# Substitutions in an antibody Fv against a FeoA-like protein

Target, a ferrous iron transporter FeoA-like domain-containing protein from Deinococcales: MRTELSTIDLGQTVTLHGIHPAHPMRKRLFELGFIPGASIQVIRKAPLGDPVELVVGGTHFALRLQDMKQIWVHG

Starting Fv, heavy and light variable domains: VH: EVQLVESGGGLVQPGGSLRLSCAASGFTISDSDIHWVRQAPGKGLEWVASIYLSYDTTYYADSVKGRFTISADTSKNTAYLQMNSLRAEDTAVYYCARIVYTPDYYSSYWGQGTLVTVSS VL: DIQMTQSPSSLSASVGDRVTITCRASQSIYSQLAWYQQKPGKAPKLLIYSASTLESGVPSRFSGSRSGTDFTLTISSLQPEDFATYYCQQDLDTSYTFGQGTKVEIK

Predicted structure:
């Protein structure tokens, strides 16, 4: 089952499937380890739901919810 | 059934203009990625322009930047390529293509192409 | 722009042969590479995306692989319908560069 990273609940760990070709951060995300097969854990969200803290490859990132759209994952 | 039909090709003199259409059926273009790719006679494929409707962004190959404009009219379910200041080297079959990139599948769909000939 | 250097430009082969086509990117594109097949007078057809994933309906004799910036399309046992021109295309960024193509001809 594939869905957008932006819809994944806190505490879930998912596997990256792909990133939309026109995603404004696509190349940067690949460089940071967001490649197909990578494990992503959704850690927490700020009080307004934005930004969201993630763990990829043991490294913590903060992404805005809009930047998590059109990043496809599966559980 | 997903279909793309190009039209608007023809013979035009250097410096002239043409507008190509890519009429879509079987899907709604409003959240699609539409591309124009051309192929000169006996030559390889060359990407020309892209419109990403979900991001409201457009991109162009250096060879056409400033001369060509990609656009879409979602009410007509049609993408366009406005070609101005045409040159002989723009002679090619022009294909429109849709890239489907959704959580459920990844695929591409191409039209049959329309010929543009730029000659005196 | 990312340059895609495809080789060979053409090859002759017999039905049943193993055919290998290569494509080299001028910089890292990770696995963001597609392979297309085109027959005369027809639009290109997607065979492989993400370097190694077969598109639905593509015969299993087609495979793709990556080693660094070198990408390979392999046809394990060439069939009569496989005589065509093959193109690689990078899709890492919005400049969507194609290789120059490889024509596979009957020997």

The site on the target centered on the loop from His20 to Pro24 and the adjoining helix bearing Arg26, Lys27 and Phe30. It extended to Ile35, the stretch from Gln66 to Gln70, and a strand surface including Arg2, His17 and Trp72. Antibody residues are labeled heavy or light and numbered sequentially along each chain.

All structures and binding outcomes here were computational predictions, and none was measured. Each round was built on and compared with the incumbent, the best design up to that point.

## Round 1

The first substitutions were heavy Ser54 to Gly and heavy Tyr101 to Lys. The serine had grazed target His20 and Gln70. The tyrosine had lain against target Ile19, His20, Pro21 and Trp72, hydrogen bonding to the Ile19 backbone.

The pair was computed to be unfavorable, and no reliable binding pose emerged. Lysine may have been a poor replacement for a broad ring on this partly nonpolar surface, although glycine could also have loosened CDR-H2.

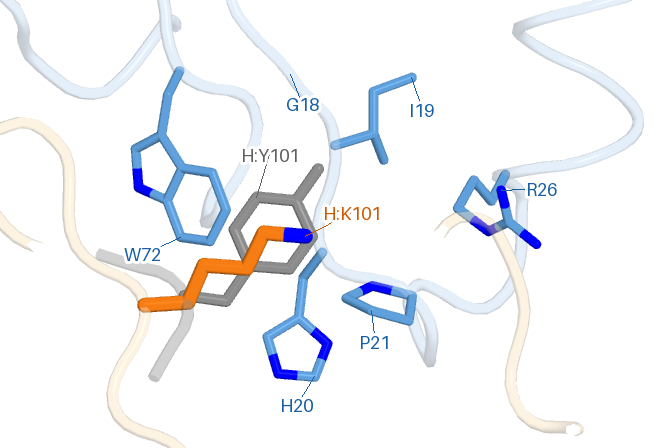
Heavy Tyr101 to Lys near target Ile19, His20, Pro21 and Trp72, with the old side chain gray, the new one orange and target residues blue. Dashes in these pictures mark polar contacts in a single prediction; the text counts only contacts that most of the models share.

## Round 2

Heavy Asp33 to Leu was combined with light Asp91 to Gln. The heavy aspartate had hydrogen bonded to target His20, while the light one had only brushed target Arg26.

This combination was computed to be strongly favorable and became the incumbent. Heavy Leu33 rested against target His20 and Ala22, and light Gln91 hydrogen bonded through its backbone to target Arg26. Heavy Tyr52 gained a bond to target Gln70, while heavy Tyr55 left target His20 and Ala22 and traded its Gln70 bond for bonds to His23 and the Gln66 backbone. Shedding two carboxylates may have made the interface easier to bury, but their contributions were not separated.

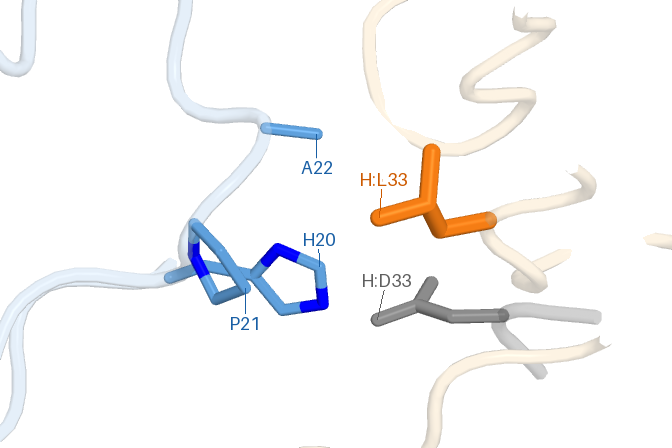
Heavy Asp33 to Leu beside target His20, Pro21 and Ala22.

## Round 3

Next came heavy Leu33 to Arg and light Tyr30 to Trp. The leucine had covered target His20 and Ala22, and the tyrosine had leaned on target Phe30 and Ile35.

The result was computed to be strongly unfavorable, with no dependable model of the complex. A long, charged arginine plausibly fitted badly against the target loop, though the larger tryptophan may have contributed.

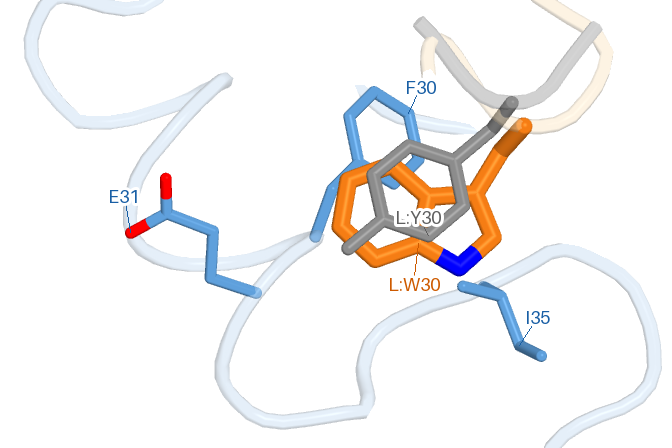
Light Tyr30 to Trp near target Phe30, Glu31 and Ile35.

## Round 4

This round paired heavy Tyr106 to Ala with light Leu92 to Glu. The tyrosine had made marginal contact with target Pro21, whereas the leucine had sat against target Lys27 and Phe30.

Together they were computed to be highly unfavorable, and the Fv could not be placed with confidence. Glutamate probably made a poor neighbor for target Phe30, and alanine may have removed support within CDR-H3.

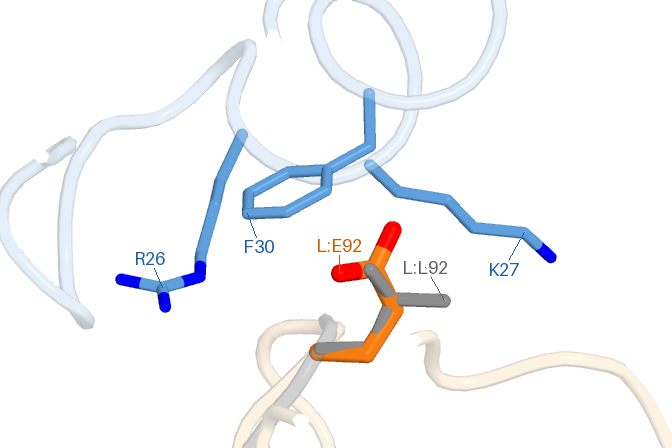
Light Leu92 to Glu, overlaid on the earlier design's pose, with target Arg26, Lys27 and Phe30.

## Round 5

Two CDR-L3 neighbors changed: light Gln91 to Ser and light Leu92 to Phe. The glutamine's backbone had bonded to target Arg26, and the leucine had touched target Lys27 and Phe30.

The substitutions were computed to be unfavorable by a wide margin. Both new residues kept those contacts, but target Lys27 lost its hydrogen bond with light Gln27 and its contact with light Asp93. The bulkier ring or the smaller serine may have shifted the light loops along the helix.

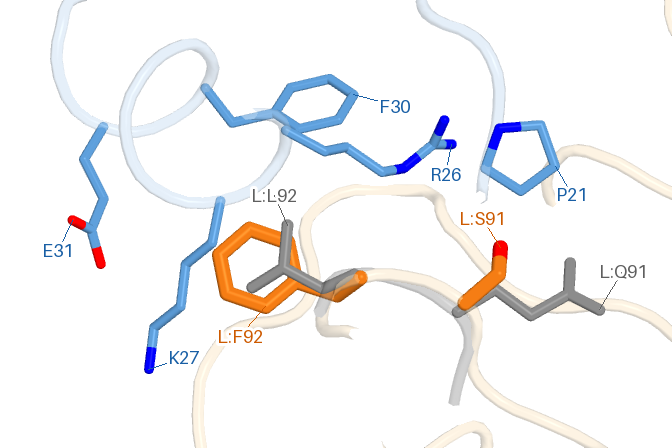
Light Leu92 to Phe and light Gln91 to Ser near target Arg26, Lys27 and Phe30.

## Round 6

Heavy Tyr52 to Lys accompanied heavy Tyr106 to Arg. The first tyrosine had contacted target His20 and Ala22 and hydrogen bonded to Gln70; the second had just reached target Pro21.

The variant was computed to be unfavorable. Heavy Lys52 retained the loop contacts without the Gln70 bond, and heavy Arg106 came close to the similarly charged target Arg26. Heavy Tyr55 lost its bonds to target His23 and Gln66. Repulsion and lost hydrogen bonds probably outweighed a regained bond from heavy Tyr101 to the target Ile19 backbone.

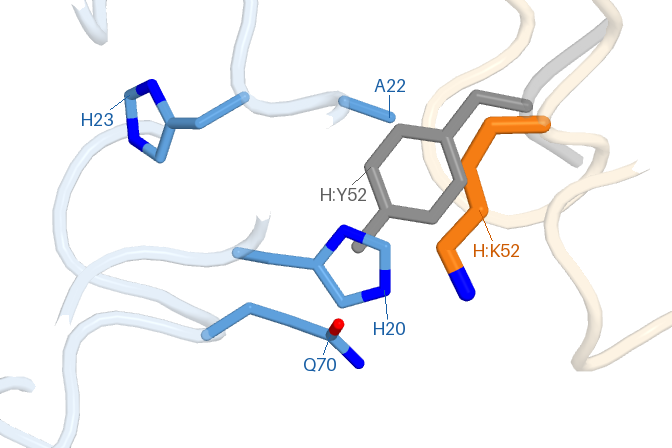
Heavy Tyr52 to Lys among target His20, Ala22, His23 and Gln70.

## Round 7

The substitutions were light Tyr30 to His and light Asp93 to Asn. The tyrosine had met target Phe30 and Ile35, and the aspartate had lain alongside target Lys27.

Their effect was computed to be unfavorable. Both replacements kept the same partners, so the contacts did not explain the decline. A smaller, more polar ring or the loss of negative charge near the lysine might have mattered.

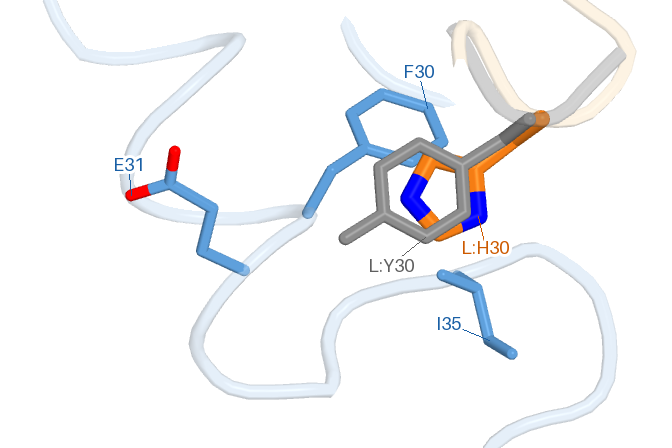
Light Tyr30 to His beside target Phe30, Glu31 and Ile35.

## Round 8

Heavy Tyr55 to Arg was tested with light Gln32 to Leu. The tyrosine had rested on target His23, Pro24 and Gln70, bonding to His23 and the backbones of Gln66 and Lys69. The glutamine had touched target Arg26 and Phe30 and hydrogen bonded to the arginine.

The change was computed to be strongly unfavorable. Heavy Arg55 formed a salt bridge with target Asp67 in place of the tyrosine's hydrogen bonds. Light Leu32 kept both neighbors but could not bond to target Arg26. Heavy Tyr52 also lost its bond to target Gln70, and light Tyr30 left target Ile35. Depriving target Arg26 of a polar partner was one plausible cost.

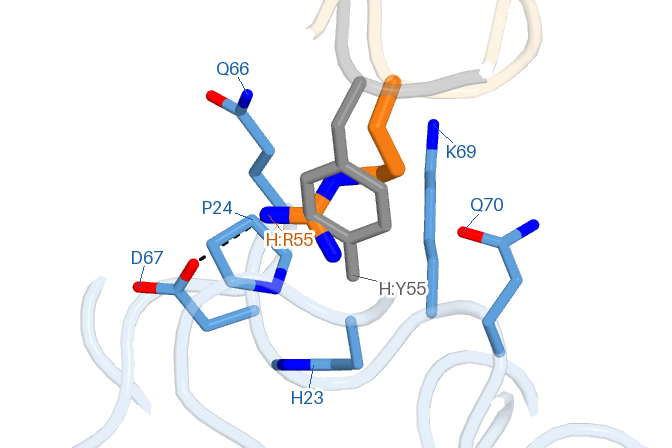
Heavy Tyr55 to Arg near target His23, Pro24, Asp67 and Gln70.

## Round 9

Here heavy Tyr59 to Leu joined heavy Pro103 to Gln. The tyrosine had bonded to the backbone of target Ala22. The proline had lain against target Arg2 and Trp72, with backbone hydrogen bonds to Arg2 and His17.

This pairing was computed to be unfavorable. Heavy Leu59 made no persistent target contact, and heavy Gln103 kept the proline's interactions except the His17 bond. Heavy Tyr55 lost its bonds to target His23 and Gln66, so a thinner hydrogen bond network was the likely cause.

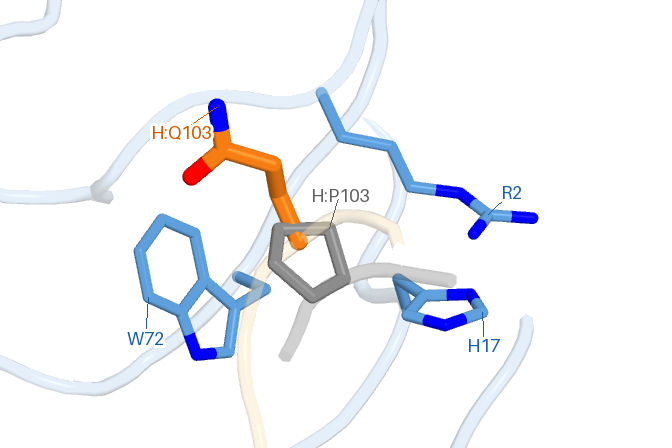
Heavy Pro103 to Gln near target Arg2, His17 and Trp72.

## Round 10

Both substitutions fell in CDR-H2: heavy Tyr52 to Arg and heavy Tyr59 to Phe. The former tyrosine had touched target His20 and Ala22 and bonded to Gln70, and the latter had bonded to the Ala22 backbone.

The outcome was computed to be markedly unfavorable, and the binding pose was uncertain. Removing both hydroxyls while introducing a charge may have undermined the grip on the target loop.

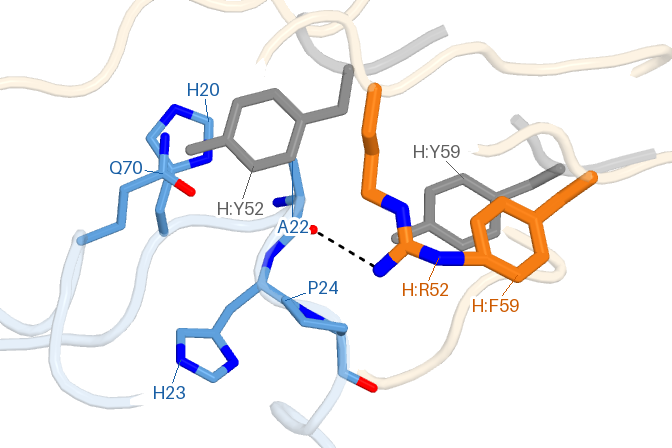
Heavy Tyr52 to Arg and heavy Tyr59 to Phe around target His20, Ala22 and Gln70.

## Round 11

Light Gln32 to Glu was made alongside light Thr94 to Asn. The glutamine had contacted target Arg26 and Phe30, hydrogen bonding to Arg26. The threonine had skimmed target Pro21, Ala22 and His23.

The pair was computed to be favorable and was carried forward as the incumbent. Light Glu32 kept both contacts and formed a salt bridge with target Arg26, while light Asn94 bonded to the backbones of target Pro21 and His23. A complementary charge and an amide able to reach the exposed backbone could each have helped.

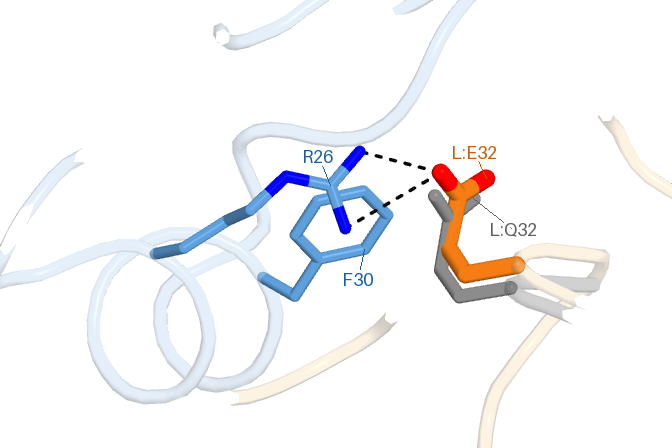
Light Gln32 to Glu beside target Arg26 and Phe30.

## Round 12

This round combined heavy Leu33 to Arg with light Leu92 to Asn. The heavy leucine had covered target His20, Pro21 and Ala22. The light leucine had touched target Lys27 and Phe30, with a backbone bond to Arg26.

The design was computed to be strongly unfavorable and yielded no trustworthy pose. Heavy Arg33 had now accompanied that result twice, suggesting a poor fit, although a polar asparagine beside target Phe30 was also suspect.

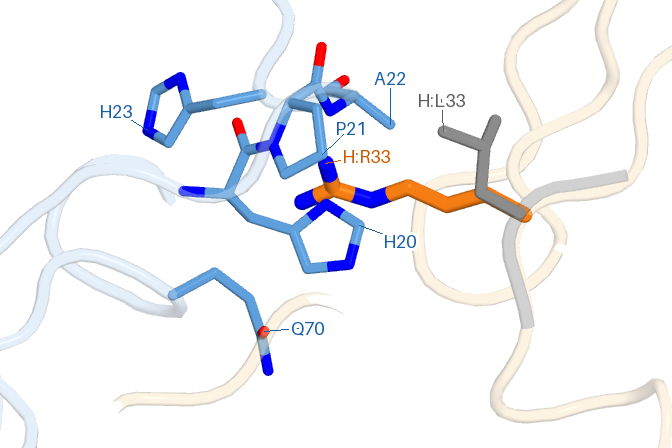
Heavy Leu33 to Arg, overlaid on the earlier design's pose, with target His20, Pro21 and Ala22.

## Round 13

Heavy Tyr52 to Phe was paired with light Leu92 to Glu. The tyrosine had contacted target His20 and Ala22 and bonded to His20 and Gln70. The leucine had lain against target Lys27 and Phe30, its backbone bonding to Arg26.

The combination was computed to be heavily unfavorable. Heavy Phe52 touched target His20, Ala22, His23 and Gln70 but formed neither hydrogen bond. Light Glu92 gained a salt bridge with target Arg26 and lost Phe30, and several heavy chain contacts rearranged. The added charge pair apparently could not repay the missing hydroxyl and nonpolar contact.

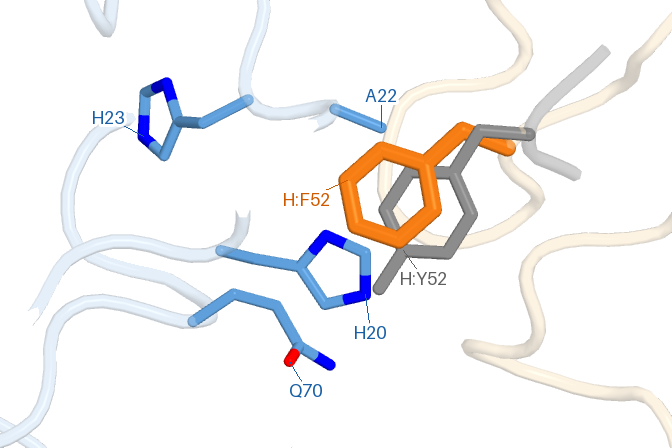
Heavy Tyr52 to Phe among target His20, Ala22, His23 and Gln70.

## Round 14

The substitutions were heavy Leu33 to Phe and heavy Tyr101 to Phe. The leucine had rested on target His20, Pro21 and Ala22, and the tyrosine had spanned target Gly18 through Pro21 as well as Trp72.

They were computed to be unfavorable. Each phenylalanine preserved its predecessor's contacts, but light Leu92 lost its bond to target Arg26, and light Asn94 its bond to target Pro21. Extra bulk at heavy position 33 may have nudged the target away from CDR-L3, though the missing hydroxyl could also have mattered.

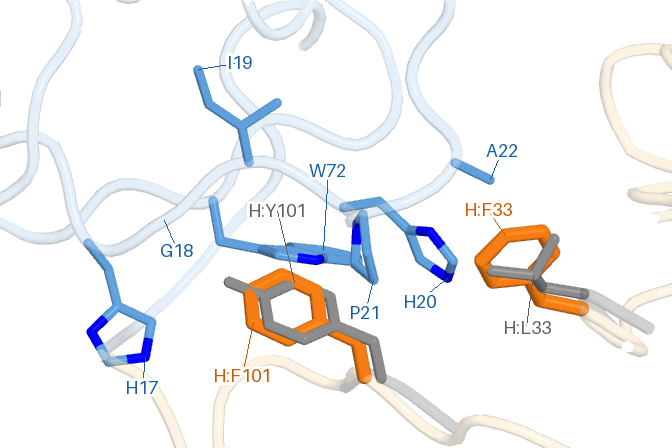
Heavy Tyr101 to Phe and heavy Leu33 to Phe near target Ile19, His20, Pro21, Ala22 and Trp72.

## Round 15

Heavy Tyr106 to Asp came with light Tyr30 to Phe. The heavy tyrosine had grazed target Pro21, and the light one had leaned on target Phe30 and Ile35.

This variant was computed to be strongly unfavorable. Light Phe30 kept both contacts, while heavy Asp106 had no stable target partner. Heavy Leu33 left target His20, and the light chain bonds from Leu92 to target Arg26 and from Asn94 to target Pro21 disappeared. These scattered losses suggested that heavy Tyr106 might have braced the surrounding loops.

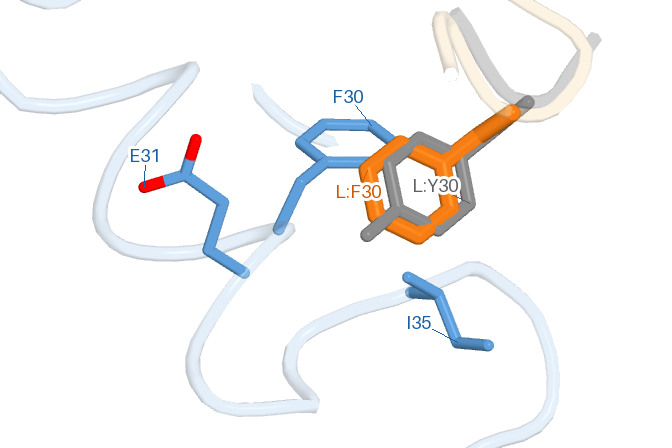
Light Tyr30 to Phe beside target Phe30, Glu31 and Ile35.

## Round 16

Heavy Tyr55 to Arg was tried with light Leu92 to Ile. The tyrosine had touched target His23, Pro24 and Gln70, bonding to His23 and the Lys69 backbone. The leucine had contacted target Lys27 and Phe30, with a backbone bond to Arg26.

The pair was computed to be roughly neutral, and the incumbent stayed. Heavy Arg55 formed a salt bridge with target Asp67 and bonded to Gln70, while heavy Tyr52 lost both hydrogen bonds. Light Ile92 kept the side-chain contacts, its backbone now bonding to that of target Lys27. Gains and losses seemingly balanced, which cast suspicion on light Leu32 in round 8, although the backgrounds differed.

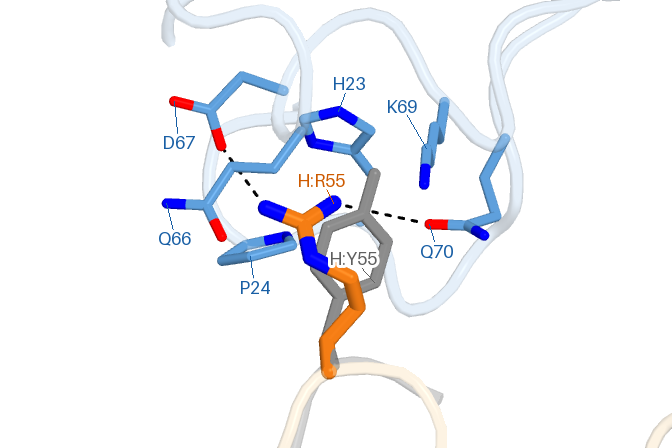
Heavy Tyr55 to Arg near target Pro24, Asp67 and Gln70.

## Round 17

Heavy Pro103 to Tyr was combined with light Ser95 to Gln. The proline had touched target Arg2 and Trp72, with backbone bonds to Arg2 and His17. The serine had made no lasting target contact.

The result was computed to be favorable and replaced the incumbent. Heavy Tyr103 spread across target Arg2, His17, Trp72 and His74, keeping the backbone bond to His17 but not to Arg2. Heavy Tyr52 gained packing against target Gln70 and heavy Tyr106 against target Pro21, while light Leu92 lost its bond to target Arg26. Light Gln95 remained off the target, so broader coverage by the ring was the likelier explanation, though it was not tested alone.

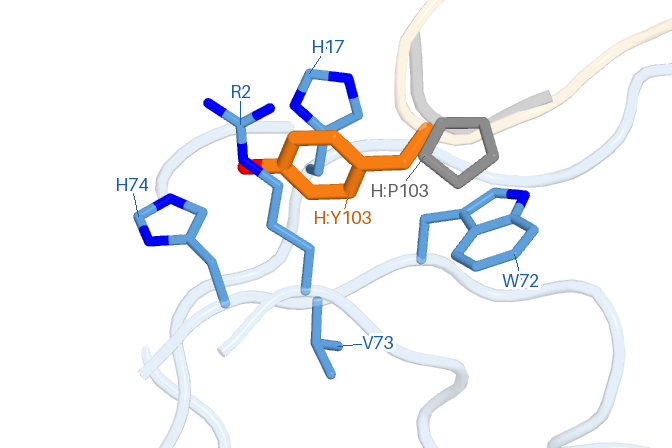
Heavy Pro103 to Tyr near target Arg2, His17, Trp72 and His74.

## The resulting design and the target's preferences

The best design came from round 17: VH: EVQLVESGGGLVQPGGSLRLSCAASGFTISDSLIHWVRQAPGKGLEWVASIYLSYDTTYYADSVKGRFTISADTSKNTAYLQMNSLRAEDTAVYYCARIVYTYDYYSSYWGQGTLVTVSS VL: DIQMTQSPSSLSASVGDRVTITCRASQSIYSELAWYQQKPGKAPKLLIYSASTLESGVPSRFSGSRSGTDFTLTISSLQPEDFATYYCQQQLDNQYTFGQGTKVEIK

It carried heavy Leu33 and Tyr103 with light Glu32, Gln91, Asn94 and Gln95. Its interface was modeled confidently, and its predicted binding was far better than that of the starting Fv.

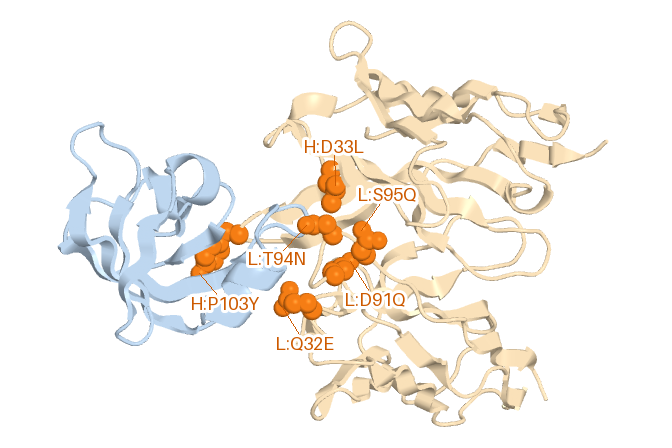
The final complex, with the target pale blue, the Fv pale orange and side chains differing from the start as orange spheres.

Because substitutions came in pairs, the preferences at single positions remained inferences. Around the target's His20 loop, the predictions favored a medium nonpolar side chain at heavy 33, hydrogen bonding tyrosines at heavy 52 and 59, and an amide at light 94. Heavy 55 accommodated tyrosine or, in one pairing, arginine. Tyrosines at heavy 101 and 103 covered the surface around target Trp72, with heavy Asp104 pairing with target Arg2.

Along the target helix, the predictions favored a carboxylate at light 32 and the backbone of light Gln91 for Arg26. Target Phe30 was best served by tyrosine at light 30 and leucine or isoleucine at light 92.

The predictions argued against positive charge at heavy 33, 52, 101 or 106, polar or aromatic residues at light 92, and giving up heavy Tyr106 despite its modest contact. They also disfavored salt bridges gained at the expense of both existing hydrogen bonds and the nonpolar cover on target Phe30.